Target, a DUF3791 domain-containing protein from Bacteroidales: MSEDGKMAMQANKSANVIKAICELYGVSLQEAVDAYYQSDTSELIEDGVADLQCRSDKYLATIIWEEHNEGKRIY

Starting binder, a nanobody numbered sequentially along its chain: QVQLVESGGGSVQPGESLRLSCQASGRISLIIYMAWYRQAPGKQRELVARIAYSGRTKYGDSAWGRFTISRDNTRNTVYLQMTSLNVEDTAVYYCNGFIIGEDPDEGAGNYWGRGTQVTVSS

The site was largely helical. It combined acidic target residues (Asp40, Glu43, Asp47, Glu66, Glu67, Glu70) with greasier ones (Leu44, Val49, Leu52, Tyr59, Ile63). The nanobody's CDR1 lay around target Leu44, its CDR2 met Asp40 and Glu43, its CDR3 ran from Ile63 to Glu70, and its framework touched Tyr75.

All structures and binding effects here were predicted from computer models, not measured. Each step was made on the best design so far, the incumbent.

## Step 1: R50L, A52I, I100L, A108G

The predicted change in binding for R50L, A52I, I100L and A108G was a decrease. In CDR2, Arg50 had formed salt bridges with target Asp40 and Glu67, which leucine could not replace, and Ala52 had rested on Asp40. CDR3 residues 100 and 108 both left target Ile63. The nanobody adopted another pose, with its Leu50 on target Met7 and its Leu100 on Ala15. No single swap could be blamed.

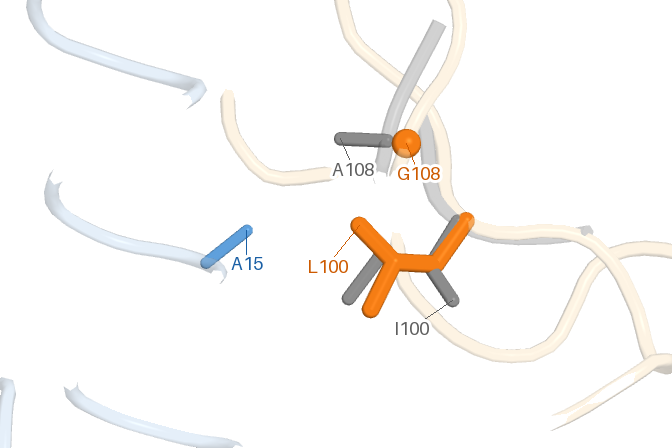
I100L and A108G near target Ala15, the old binder overlaid on the new pose, with old side chains gray, new ones orange and target residues blue. Throughout, dashed lines are the polar contacts of just the one model drawn; the text follows the consensus of the predictions, so the two can differ.

## Step 2: L30F, R56L, F98N, G107A

With L30F, R56L, F98N and G107A, binding was expected to be far poorer. No reliable pose emerged. Binder Leu30 had packed against target Leu44 and Leu52, Arg56 had paired with Asp40 and Glu43, and Phe98 had covered Ile63, Glu66 and Glu67. Binder Gly107 had only grazed the surface. Disturbing all three loops probably removed too much support.

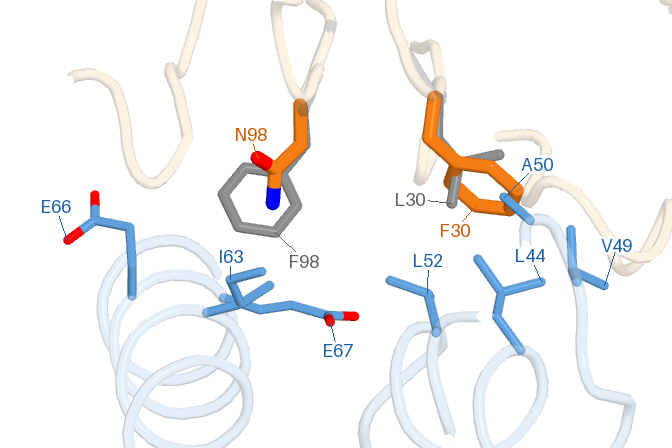
L30F and F98N overlaid on the earlier pose, near target Leu44, Leu52, Ile63, Glu66 and Glu67.

## Step 3: R50N, P104A

Introducing R50N and P104A brought a predicted decline in binding. Short and neutral, binder Asn50 scarcely reached target Asp40, and the arginine's salt bridges vanished. In CDR3, Ala104 brushed target Arg55 and Tyr59 just as proline had, making the lost charge the likelier cause.

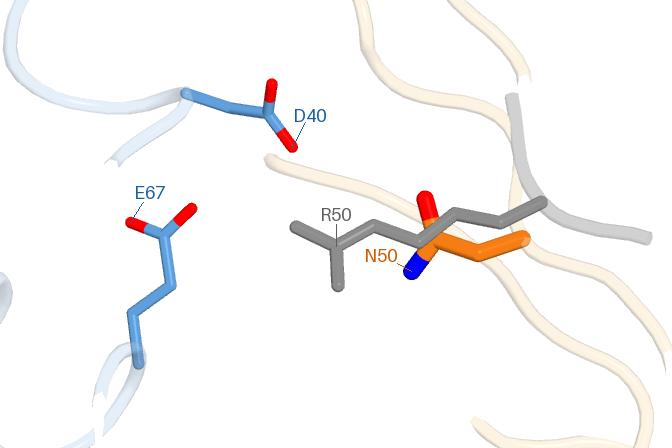
R50N with target Asp40 and Glu67.

## Step 4: Y53L

For the binder carrying Y53L, modelled association was disfavored relative to the incumbent. Tyr53 in CDR2 had spanned target Leu44 and Val49, whereas leucine held only Leu44. Binder Leu30 also shifted from target Leu44 toward Ala50. The aromatic ring's reach apparently mattered, beyond its greasiness.

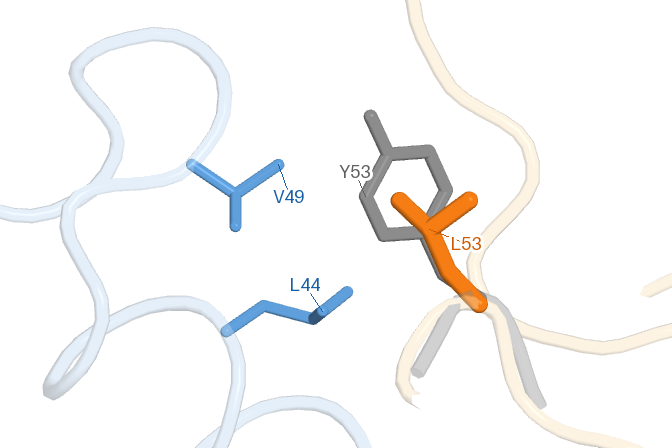
Y53L with target Leu44 and Val49.

## Step 5: A52Y, F98R

Against the incumbent, A52Y with F98R was predicted to bind much more weakly. The complex could not be modelled with confidence. Tyrosine may have been too bulky where binder Ala52 met target Asp40. Arginine at binder position 98 suited the nearby glutamates in charge, but gave up the flat ring that had also covered target Ile63.

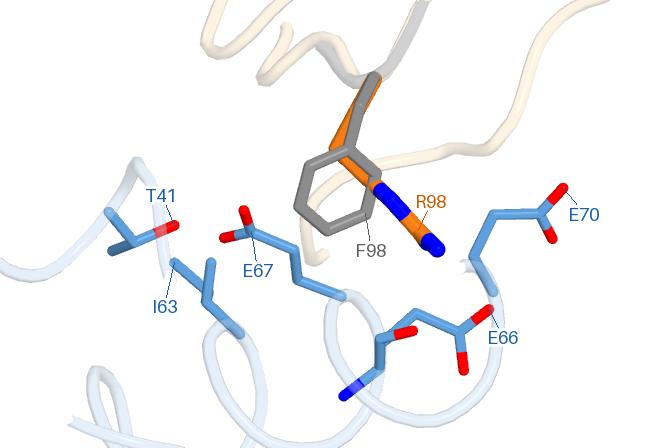
F98R overlaid on the earlier pose, near target Ile63, Glu66, Glu67 and Glu70.

## Step 6: L30G, I32L, R56F, A108G

Under L30G, I32L, R56F and A108G, the computed interface became far weaker. Its geometry was left uncertain. The glycines removed side chains that had touched target Leu44, Leu52 and Ile63, and phenylalanine could not reproduce binder Arg56's salt bridges. Leucine also altered the branching of CDR1's residue 32, beside target Asp40 and Leu44. Any of these could have contributed.

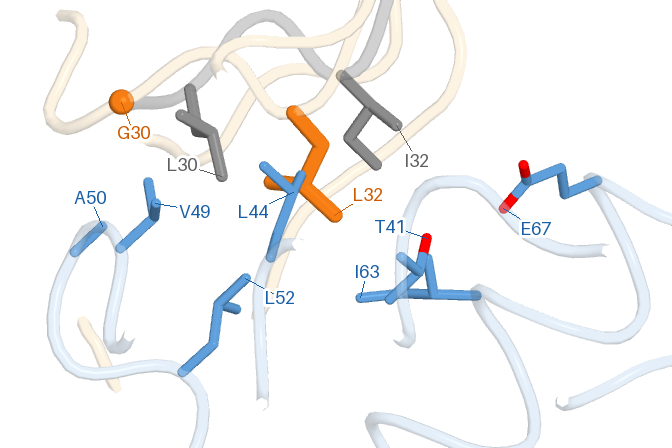
I32L and L30G near target Leu44, Leu52 and Ile63.

## Step 7: Y53P, R56Y

For Y53P and R56Y, the forecast was a large decrease in binding. No dependable arrangement was found. CDR2 had surrendered both its ring on target Leu44 and Val49 and the charge shared between Asp40 and Glu43. Proline may also have distorted the loop.

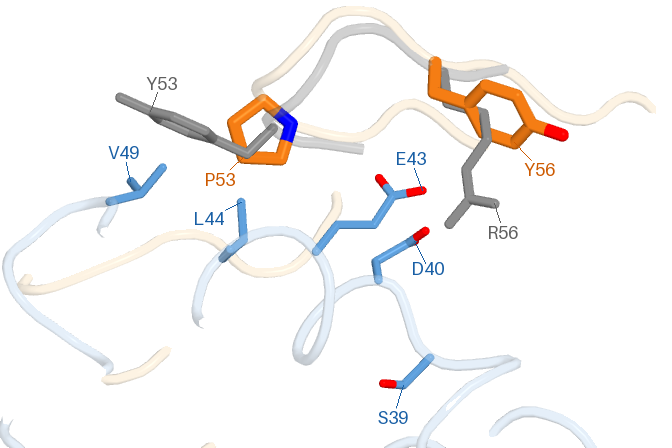
R56Y and Y53P overlaid on the earlier pose, near target Asp40, Glu43, Leu44 and Val49.

## Step 8: R50N

With R50N alone, binding was predicted to be poorer. The asparagine made no lasting contact, and binder Ser54 lost its hydrogen bond to target Glu43. This isolated one swap from step 3 and suggested that the long, charged arginine also steadied the rest of CDR2.

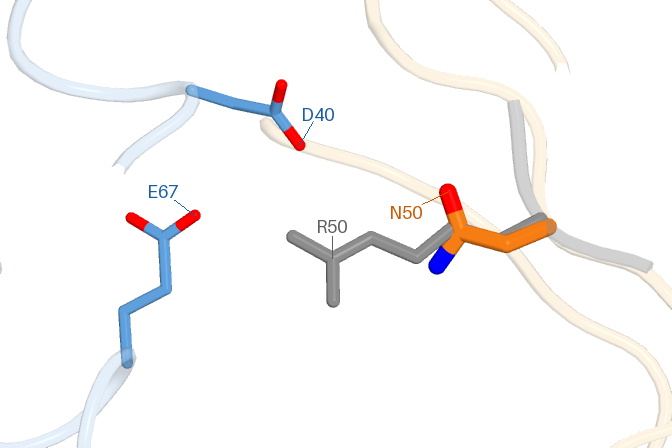
R50N beside target Asp40 and Glu67.

## Step 9: I32P

Introducing I32P gave a steep decline in predicted binding. The model offered no trustworthy pose. Binder Ile32 had lain against target Asp40 and Leu44. Proline, which restricts the backbone and lacks an amide hydrogen, may have bent CDR1 away from them.

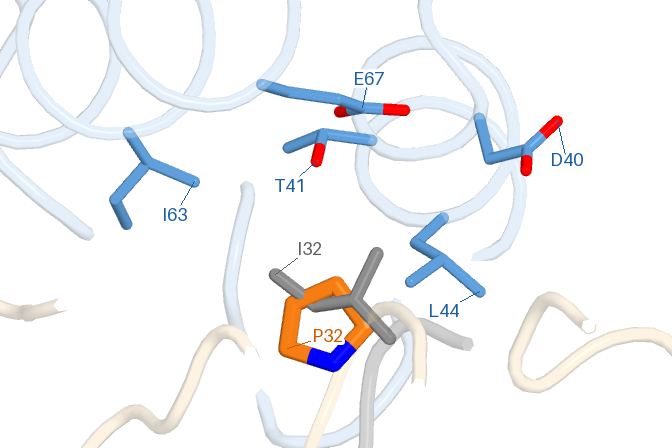
I32P near target Asp40, Thr41 and Leu44.

## Step 10: E106F, A108R

With E106F and A108R, association was predicted to be less favorable than the incumbent's. In CDR3, Arg108 gained a salt bridge to target Glu66 and a hydrogen bond to Thr62, but lost alanine's packing on Ile63. Binder Phe106 found no stable partner, where glutamate had skimmed target Tyr59. The new polar bonds perhaps failed to repay the cost of shedding water and losing nonpolar contact.

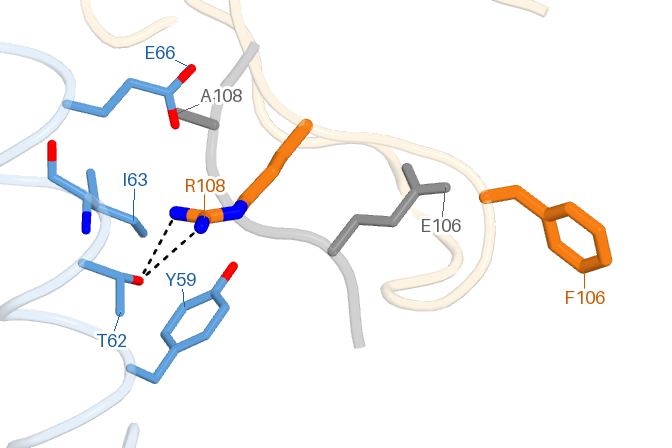
A108R and E106F with target Tyr59, Thr62, Ile63 and Glu66.

## Step 11: S54N

Set against the incumbent, S54N gave stronger predicted binding. This CDR2 asparagine kept serine's hydrogen bond to target Glu43 and also packed against Leu44, while binder Arg56 settled onto Glu43. The longer polar side chain seemed to outweigh CDR1's lost contacts, from Leu30 to target Leu44 and from Ile32 to Asp40. The variant became the incumbent.

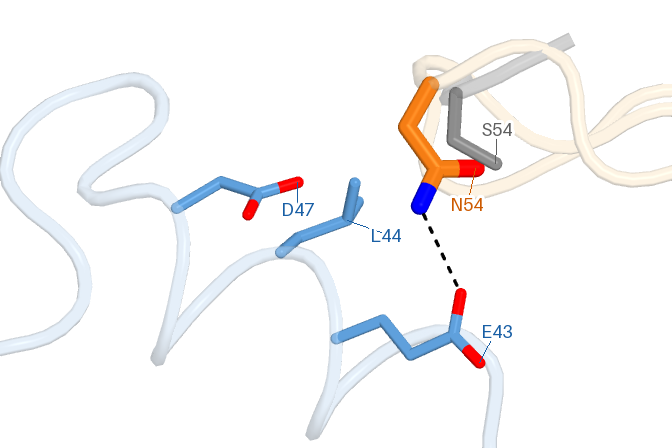
S54N with target Glu43, Leu44 and Asp47.

## Step 12: I32V

Under I32V, the modelled interface became much weaker. Yet the binder's valine, one carbon smaller than isoleucine, still packed on target Leu44 and touched Asp40 as well. The contacts did not explain the loss.

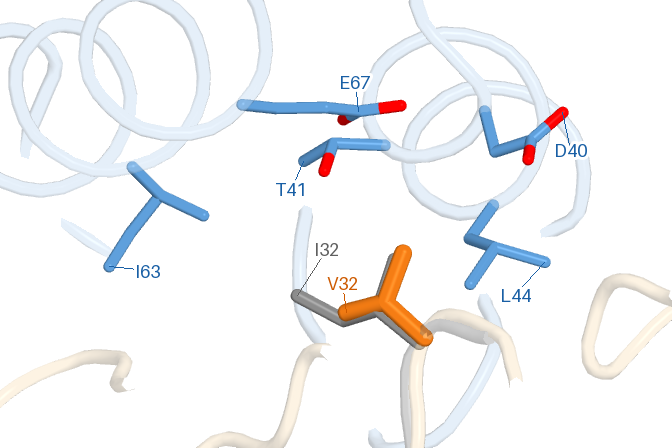
I32V near target Asp40, Thr41 and Leu44.

## Step 13: A52S, E106L

The predicted effect of A52S and E106L was an increase in binding. Binder Ser52 stayed against target Asp40, and nearby Asn54 moved its hydrogen bond from target Glu43 to Asp47. Binder Leu106 had no consistent contact, though removing a negative charge may have eased the approach to an acidic surface. Their effects could not be separated, and both swaps were carried forward.

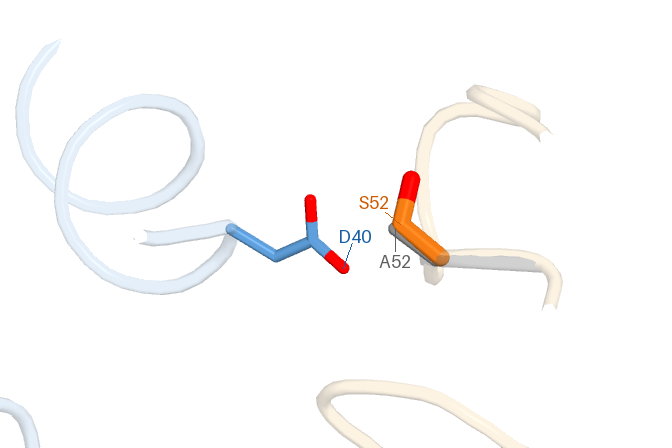
A52S with target Asp40.

## Step 14: S29L, N110A

With S29L and N110A, binding was expected to be comparable. In CDR1, Leu29 merely brushed target Arg55, where serine had made no steady contact. In CDR3, Ala110 gave up asparagine's hydrogen bond to target Glu70 but still packed there, joined by Phe98. The bond appeared dispensable, or its loss was offset. The incumbent stood.

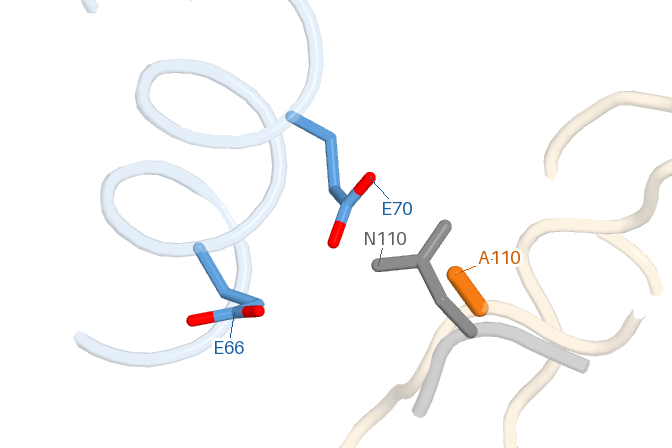
N110A with target Glu66 and Glu70.

## Step 15: L30Y, I32L, S52F, G107S

Introducing L30Y, I32L, S52F and G107S led to a sharp predicted decline. No convincing complex formed in the model. Aromatic rings replaced binder Leu30, by then on target Val49 and Leu52, and Ser52, against Asp40. Crowding was plausible, although the swaps at binder positions 32 and 107 could also have mattered.

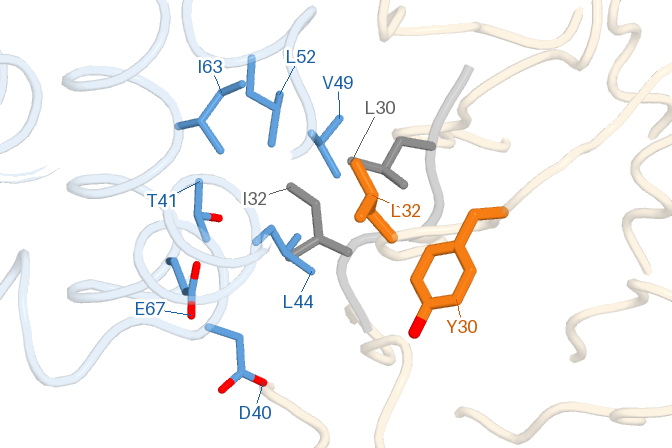
I32L and L30Y near target Asp40, Leu44, Val49 and Leu52.

## Step 16: S29L, I32V, I99V, N110A

For the binder carrying S29L, I32V, I99V and N110A, modelled association was favored over the incumbent. Binder Leu29 now packed on target Ala50, Val32 retained Asp40 and Leu44, and Ala110 stayed on Glu70. Like the isoleucine before it, binder Val99 had no regular partner. Elsewhere, binder Ile100 reached target Leu52, Pro104 settled on Tyr59 and Asn54 regained Glu43, while Tyr33 and Arg50 loosened from target Glu67 and Leu30 left Val49.

The two valines were all that distinguished this variant from step 14, although I32V had fared badly in step 12. Their effect seemed to depend on context, perhaps through a reseating of the loops. All four swaps were kept.

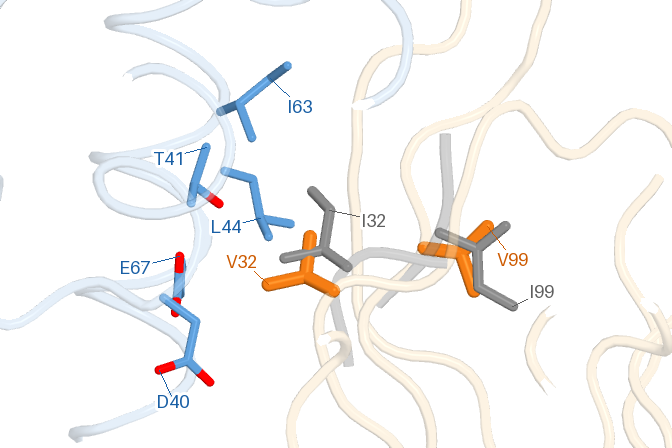
I32V and I99V with target Asp40, Leu44, Ile63 and Glu67.

## Step 17: Y33L, P104K

Compared with the incumbent, Y33L with P104K was computed to bind far more weakly. In CDR1, Leu33 packed on target Asp40, where tyrosine had lightly touched Asp40, Glu67 and Glu70. Binder Lys104 lost proline's contact with target Tyr59, and Asn54 lost its bond to Glu43. A more flexible CDR3 may have contributed.

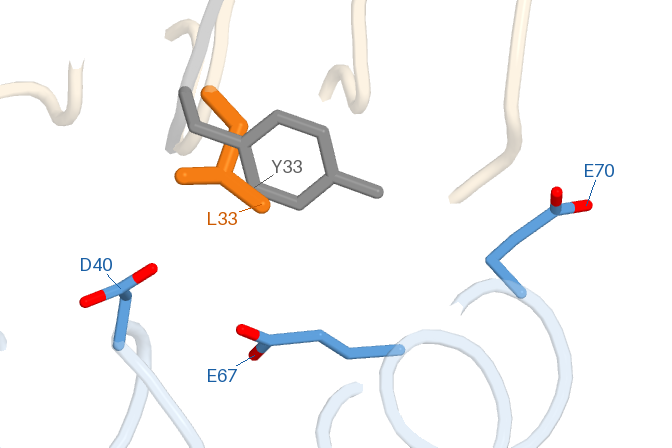
Y33L with target Asp40, Glu67 and Glu70.

## Step 18: Y33K, N54K, R56Y, P104I

Under Y33K, N54K, R56Y and P104I, the predicted interface became weaker. Binder Lys33 formed a salt bridge with target Glu67, and Lys54 turned asparagine's hydrogen bonds to Glu43 and Asp47 into salt bridges. However, binder Tyr56 could not maintain arginine's pairing with Asp40 and Glu43, and Ile104 left target Tyr59. These losses may have outweighed the added charges.

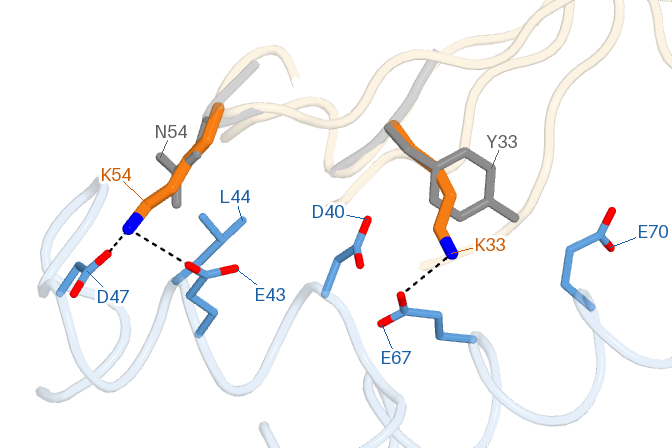
N54K and Y33K with target Asp40, Glu43, Asp47 and Glu67.

## The resulting design

The best design came from step 16 and carried S29L, I32V, A52S, S54N, I99V, E106L and N110A. It was predicted to bind far better than the starting nanobody, with a confidently modelled interface.

Final sequence: QVQLVESGGGSVQPGESLRLSCQASGRILLIVYMAWYRQAPGKQRELVARISYNGRTKYGDSAWGRFTISRDNTRNTVYLQMTSLNVEDTAVYYCNGFVIGEDPDLGAGAYWGRGTQVTVSS

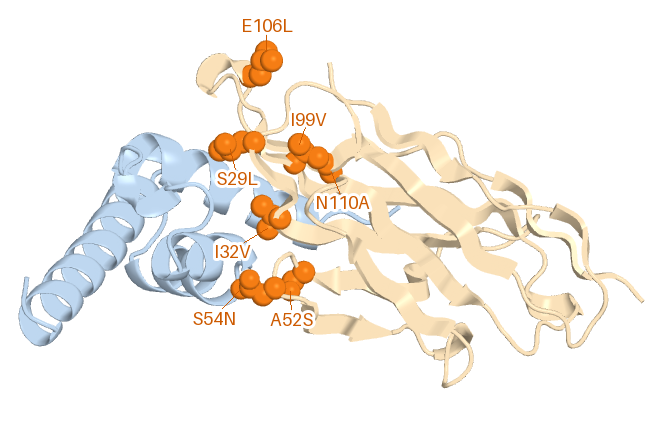
The whole final complex, target pale blue and binder pale orange, with side chains that differ from the start as orange spheres.

Against the target's acidic patch, the predictions favored arginines at binder positions 50 and 56, both pairing with target Asp40 and the latter also with Glu43. They favored asparagine over serine at 54, within hydrogen-bonding reach of target Glu43 and Asp47, and a small residue at 52.

For packing, the favored design placed Tyr53 across target Leu44 and Val49, and Phe98 along the side chains of Glu66, Glu67 and Glu70. Aliphatic binder residues filled in around them: Leu29 on target Ala50, Leu30 on Leu52, Ile100 on Leu52 and Ile63, Pro104 on Tyr59, Ala108 on Ile63 and Ala110 on Glu70. Framework Arg45 and Trp112 held target Tyr75. Binder position 32 suited a beta-branched residue, with valine favored only alongside other swaps.

The predictions argued against asparagine at binder position 50, proline at 32 and leucine at 53. On the less direct evidence of combined swaps, they also disfavored aromatics at 30 or 52, replacing Arg56, Phe98 or Pro104, and adding positive charges at the expense of existing contacts.